Client: The target is a bacterial DUF1311 domain-containing protein: MRHALPLLVLMPLGQVMAAGPAFDCSKVESGSIEAQICQSESLSALDRKMAEVYKAAQQKAGNEHPPVLKAEQRGWIKGRNDCWKSDDQPTCIADSYRLRIAELQARYRLIEATDPVFFQCDGNPAKEVVASFFRTEPPTAIVEFGDSSSLMYQQPAASGARYQGQNESFWEHQGEATVVWGYEAPEMKCKAR

The starting design is a 63-residue minibinder: SRLKRKLQKELDLYQKLLYFFENGGPSNPYDGDTDEQIEGYKAEFRAEIKYLKYLLDIVDKIE

Folding the sequences together gives this model.
Amino acid sequence: MRHALPLLVLMPLGQVMAAGPAFDCSKVESGSIEAQICQSESLSALDRKMAEVYKAAQQKAGNEHPPVLKAEQRGWIKGRNDCWKSDDQPTCIADSYRLRIAELQARYRLIEATDPVFFQCDGNPAKEVVASFFRTEPPTAIVEFGDSSSLMYQQPAASGARYQGQNESFWEHQGEATVVWGYEAPEMKCKAR
Amino acid sequence: SRLKRKLQKELDLYQKLLYFFENGGPSNPYDGDTDEQIEGYKAEFRAEIKYLKYLLDIVDKIE
């Protein structure tokens, strides 16, 4: 009687459901962001998608040096875990996953970009901006100017298509674009070629 | 100078990479790196940072 009852109660069938996240939930700290992911089917599904996307990015990165993918993923995990500061932690965590997945899909070309669009800025042939767009969720662009590039996320706009990177912005409407390339940089007025 | 800006950008990159390895902790579930491999990356980044700082110091002295 004593031995049968613990065995029958140990595994409620309702808790044996869809797979958890890609990491080991038996080792997570109580009250952590990881624990919250483990307890949410939707957040666990985002983590499984992240693991899949990261693995594909690793294959594309090959012997990347310096190992930017590895380092930035560690930084991203810390950033996700800072969601403990948020008033809406599940949304903060979900958005962290969605943005990073989109970033990896674009940077490592895990989905196909549009054909690049070339822009001449300020009437100057030496000022060329090149934009490639990705049907990620949210939509992204990789915009190149000079010897640098910026990954940008689509933003709400009253007209055209607006993209925002860290210190760069690209706002396109009908073959014309306004580009800001750096913190407080002046606008460049660009036309598609 | 153009050389100085390129060296500074590379220094900023390695400082960011080191920061992420030091502050991301050993539990990255998406990689199978061992603690030894993680410490190896940190040591590599520290060496690159030291070298880039040395080069930047030289550039400042010859301007």
């Amino acid at each position: 009687m004593r031995h049968a009852l613990p065995l029958l109660v140990l595994m409620p069938l309702g808790q044996v459901m869809a797979a958890g996240p890609a990491f080991d939930c038996s080792k997570v700290e109580s009250g952590s962001i990881e624990a919250q992911i483990c307890q949410s089917e939707s957040l666990s599904a985002l983590d499984r998608k992240m693991a899949e996307v990261y693995k594909a990015a690793q294959q594309k990165a090959g012997n990347e040096h310096p190992p930017v993918l590895k380092a930035e993923q560690r930084g991203w995990i810390k950033g996700r875990n800072d969601c403990w500061k948020s008033d809406d932690q599940p949304t903060c965590i979900a958005d962290s996953y969605r943005l990073r997945i989109a970033e990896l899909q674009a940077r490592y070309r895990l989905i196909e970009a549009t054909d690049p669009v070339f822009f001449q800025c300020d009437g100057n042939p030496a000022k060329e901006v090149v934009a490639s767009f990705f049907r990620t969720e949210p939509p992204t662009a990789i915009v190149e100017f000079g010897d640098s590039s910026s990954l940008m996320y689509q933003q709400p706009a009253a007209s055209g298509a607006r993209y925002q990177g860290q210190n760069e912005s690209f706002w396109e409407h009908q073959g014309e674009a306004t580009v800001v390339w750096g913190y407080e940089a002046p606008e460049m007025k660009c036309k598609a070629r | 100078s153009r050389l100085k800006r390129k060296l500074q950008k590379e220094l900023d990159l390695y400082q960011k990479l080191l920061y992420f390895f030091e502050n991301g902790g050993p539990s990255n579930p998406y990689d199978g790196d061992t603690d030894e491999q993680i410490e190896g990356y940190k040591a590599e980044f520290r060496a690159e940072i030291k070298y880039l700082k040395y080069l930047l110091d030289i550039v400042d002295k010859i301007e």

How does it sit?

Consultant: The structures and binding outcomes here are all computed, not measured. On the binder's first helix, Y14, L17, F20 and F21 lie along the target from P66 to G75, while K16 pairs with target E72. In the following loop, P29 touches target F23, Y30 nestles among target helices and hydrogen-bonds to their D47, and D31 and D33 form salt bridges with target K70. The second helix rests Y41 and F45 against target P67.

Client: Binder Y41 also leans on target K70. Evaluate Y41D: better binder, worse binder, or equivalent?

Consultant: A worse binder, by prediction. D41 forms a salt bridge with target K70 but leaves P67, and binder D31 loses its own bridge. Relocating a charge pair probably cannot repay the lost aromatic packing.

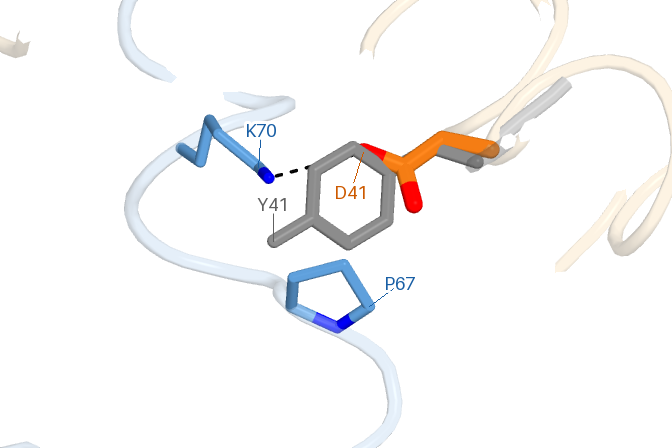
Y41D beside target P67 and K70, with the old side chain gray, the new one orange and target residues blue. These views use one predicted model apiece and draw its polar contacts as dashes; the text follows the consensus of the predictions, so the two can differ.

Client: In the binder's loop, P26 only grazes target R74. Would P26E be worth keeping?

Consultant: Yes, predicted binding improves, making this the baseline. E26 makes a backbone hydrogen bond with target R74, and binder D31 gains packing against target K70. Removing proline's constraint may let the loop settle, and an acid may suit these basic neighbours.

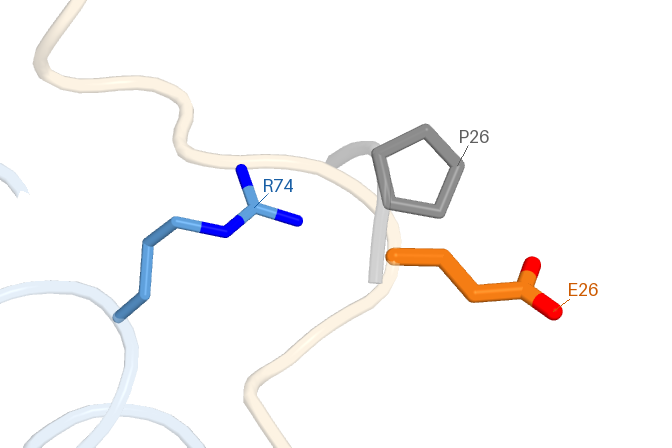
P26E beside target R74.

Client: Binder F20 covers target A71, E72 and G75. Does F20H render the binder less effective?

Consultant: No, it is predicted to be about equally effective, so the baseline stands. Histidine touches the same residues, suggesting that a more polar ring serves here too.

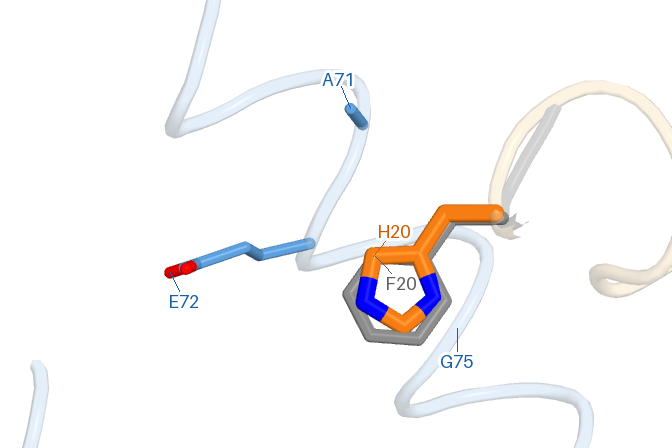
F20H beside target A71, E72 and G75.

Client: Another variant pairs F20P, at that same patch, with D33E, at a loop residue bridging to target K70. Does it lose affinity?

Consultant: Yes, predicted affinity is lost. P20 touches target R74 and G75, leaving A71 and E72, while E33 switches its bridge to target R74. Proline may distort the first helix, but either edit could be responsible.

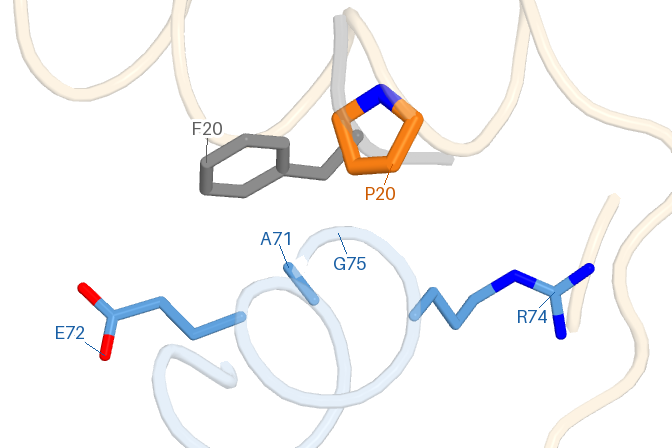
F20P beside target A71, E72, R74 and G75.

Client: Binder L17 sits against target P66, V68 and A71. Is L17R better, worse, or equivalent?

Consultant: Far worse in the predictions, and no reliable bound arrangement emerges. This nonpolar patch likely cannot accommodate a long, charged side chain.

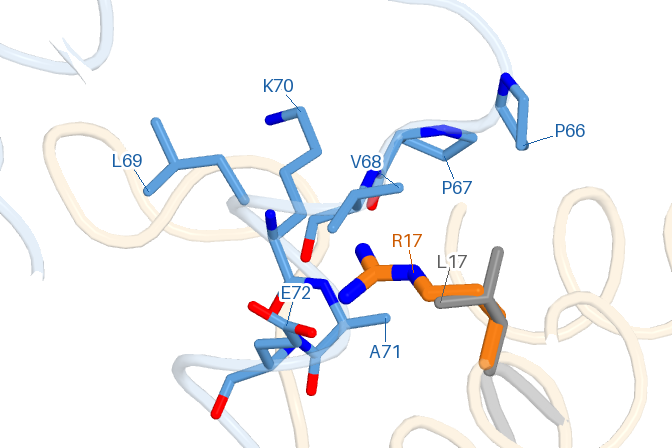
L17R laid onto the earlier design's pose, beside target residues P66 through E72.

Client: Back at binder F20, over target A71, E72 and G75, would F20N be worth adopting?

Consultant: Not especially; modelled binding barely changes. Asparagine keeps target A71 and G75 but lets go of E72. A ring seems unnecessary here.

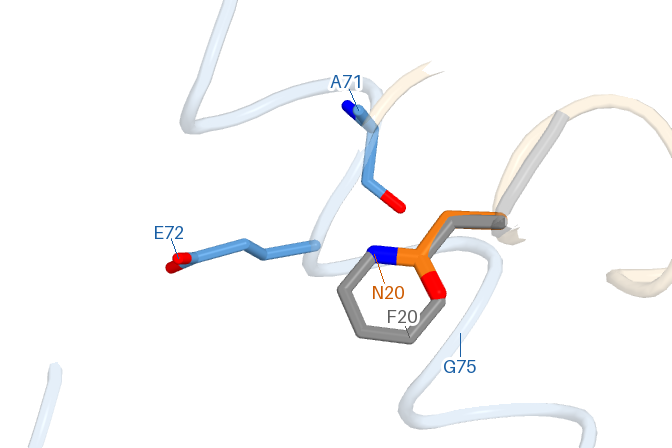
F20N beside target A71, E72 and G75.

Client: On the first helix, R5 has no lasting target contact, while L17 meets target P66, V68 and A71. Do R5K and L17F together make the binder less effective?

Consultant: No, expected binding is about equal, and neither is kept. F17 covers the same patch, plausibly because it is also hydrophobic. Binder G25 and E26 lose backbone hydrogen bonds to target R74, while binder Y19 and N28 gain contacts with target K78 and R74, respectively.

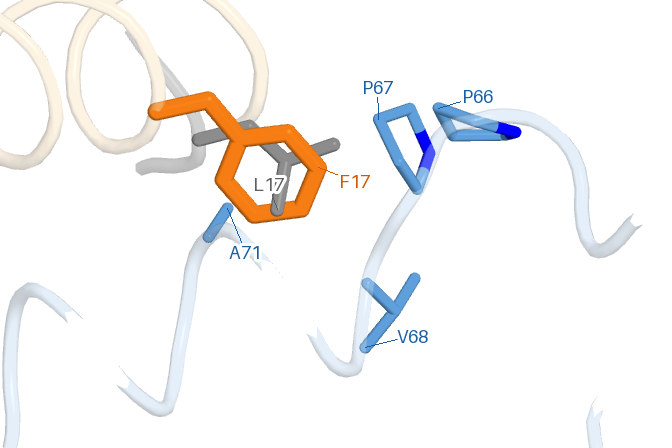
L17F beside target P66, P67, V68 and A71.

Client: F20Y changes the ring over target A71, E72 and G75, and G40A changes a second-helix position with no regular partner. Does this variant lose affinity?

Consultant: No, computed affinity is preserved, leaving the baseline unchanged. Y20 keeps those contacts and A40 adds none, so the extra hydroxyl and methyl appear to contribute little.

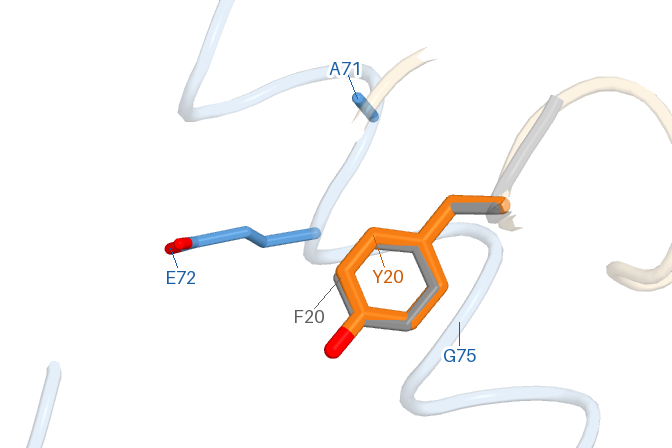
F20Y beside target A71, E72 and G75.

Client: Binder D33 both rests against target K70 and pairs with its charge. Evaluate D33Q: better, worse, or equivalent?

Consultant: Equivalent, as modelled, so D33 stays. Glutamine retains the packing without the salt bridge. That bridge may be worth little, as is common where water competes for charges.

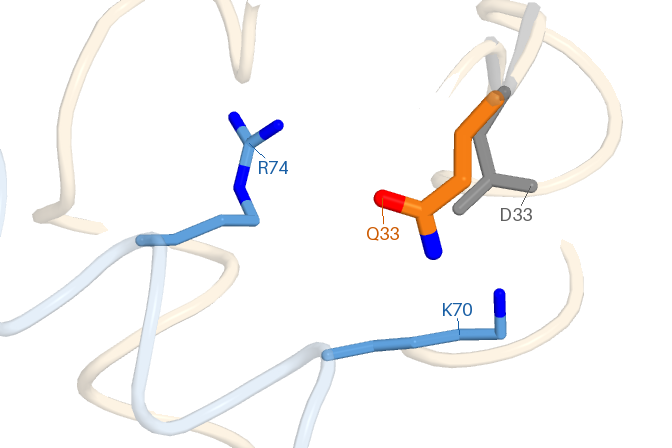
D33Q beside target K70 and R74.

Client: Binder F21 touches target K70, A71 and R74, and binder P29 touches target F23. Would F21M with P29Y be worth keeping?

Consultant: Yes, predicted binding improves, and both join P26E in the baseline. M21 leaves target K70, keeps A71 and R74, and adds a backbone hydrogen bond with R74. Y29 spans target A22 and F23. Some contacts disappear, including hydrogen bonds from binder E26 to target R74 and binder D31 to target Q58. Tyrosine's broader surface may help, but neither edit can be credited alone.

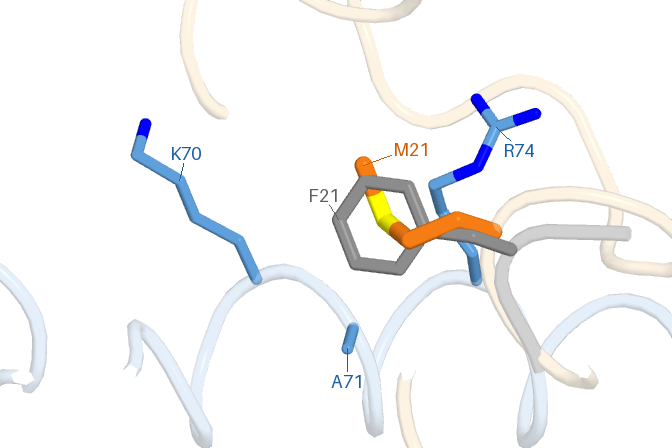
F21M beside target K70, A71 and R74.

Client: Binder G40 still has no consistent contact with the target. Does G40E render the binder less effective?

Consultant: No, it is about as effective in the predictions and is not adopted. Glutamate finds no partner either, probably because this position lies outside the interface.

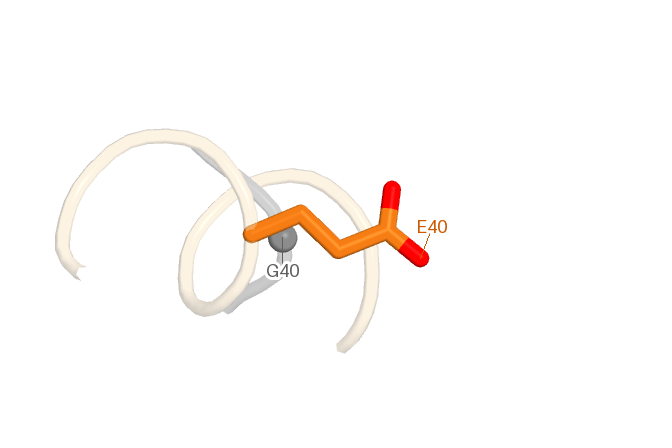
G40E, with no target residue near enough to be drawn.

Client: Binder M21 meets target A71 and R74, while binder D31 touches and hydrogen-bonds to target Y54. Does a variant with M21F and D31S lose affinity?

Consultant: No, expected affinity holds, as does the baseline. F21 regains target K70 and retains the backbone bond with R74, to which binder F20 adds another. S31 still touches target Y54, but trades that hydrogen bond for a backbone one with target Q58. Methionine and aspartate thus seem replaceable, at least together.

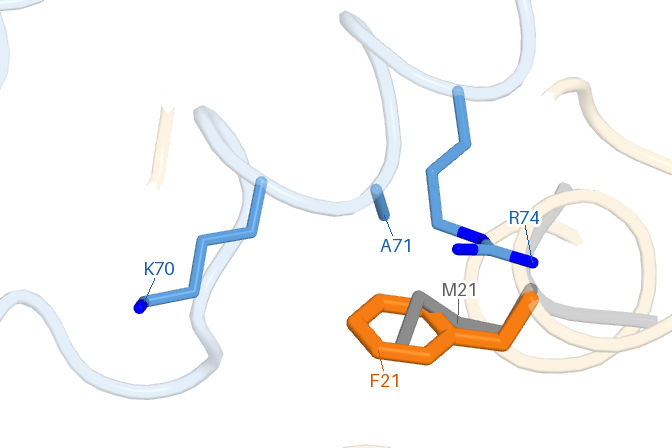
M21F beside target K70, A71 and R74.

Client: On the first helix, L13 just brushes target P66, and in the loop D31 holds target Y54. Is L13I with D31G better, worse, or equivalent?

Consultant: Predicted binding is worse. I13 has no stable contact, and G31 abandons target Y54, only skimming Q58. Binder Y30 also loses target Q73, although new contacts appear, including a hydrogen bond from binder Y29 to target R80. Glycine may remove support and loosen the loop, but L13I could contribute.

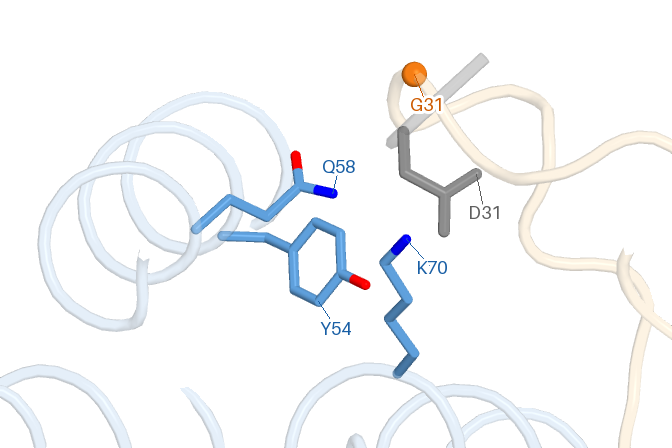
D31G beside target Y54, Q58 and K70.

Client: Binder N23 scarcely reaches target K78 from the first helix, and binder F45 rests on target P67. Would N23S with F45M be worth keeping?

Consultant: Not especially; computed binding barely moves. S23 remains marginal and M45 still meets target P67, suggesting that a flexible hydrophobic side chain can stand in for the ring.

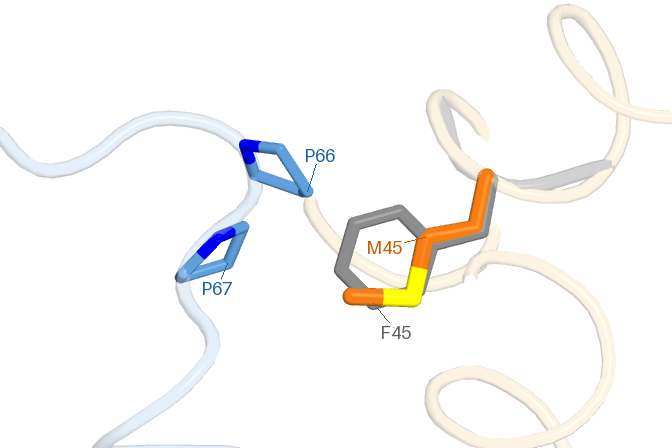
F45M beside target P66 and P67.

Client: Binder Y29 covers target A22 and F23, and binder D31 bonds to target Y54. Do Y29H and D31A together make the binder less effective?

Consultant: Yes, far less effective, by prediction. Both new residues keep their packing partners, but A31 lacks the hydrogen bond. A smaller ring and a lost polar anchor might both matter. Still, contacts are gained elsewhere, including binder N28 with target I77, so the contacts do not explain so large a drop.

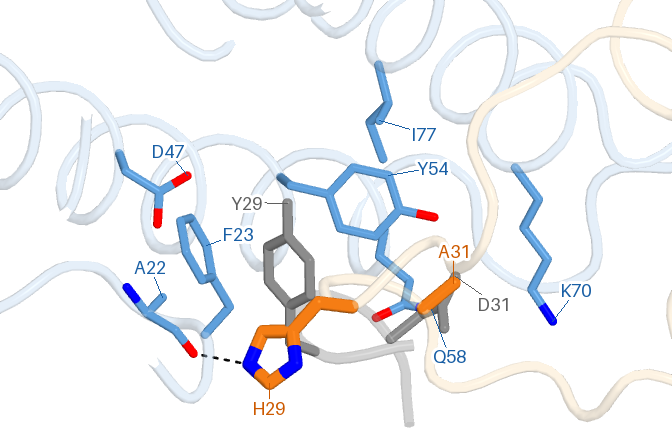
Y29H and D31A with target A22, F23, D47, Y54, Q58, K70 and I77.

Client: Which design comes out best overall?

Consultant: The one carrying F21M, P26E and P29Y: SRLKRKLQKELDLYQKLLYFMENGGESNYYDGDTDEQIEGYKAEFRAEIKYLKYLLDIVDKIE

It is predicted to bind far better than the starting design, with a confidently modelled interface.

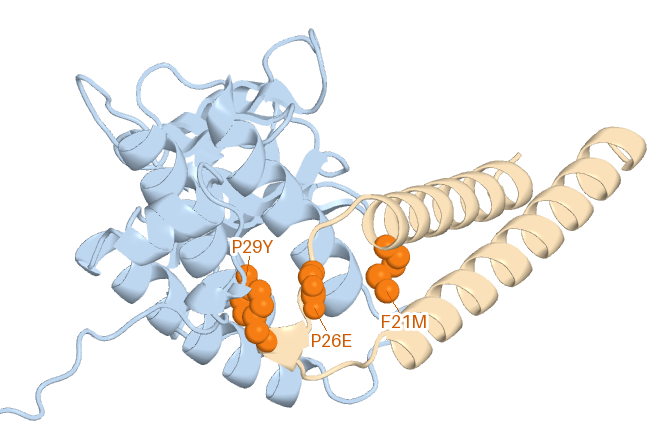
The final complex, with the target pale blue, the binder pale orange and the side chains changed by F21M, P26E and P29Y as orange spheres.

Client: What does this target want from a binder?

Consultant: The predictions favor nonpolar cover over target P66, P67, V68 and A71. On the binder, that means leucine or phenylalanine at 17, tyrosine at 41, and phenylalanine or methionine at 21 and 45.

In the binder's loop, they favor glutamate over proline at 26, near target R74, and tyrosine at 29 against target A22 and F23. Binder position 31 seems to suit a small hydrogen-bonding residue beside target Y54, though the evidence for 21, 29, 31 and 45 comes from paired edits. Binder Y14, K16 and Y30 retain their contacts with target P66, E72 and D47, respectively, but no edit tests them.

Binder position 20 accepts several rings or asparagine, 33 can lose its charge, and 40 is permissive. The predictions argue against arginine at 17 and aspartate at 41. They also disfavor the pairs F20P with D33E, L13I with D31G, and especially Y29H with D31A.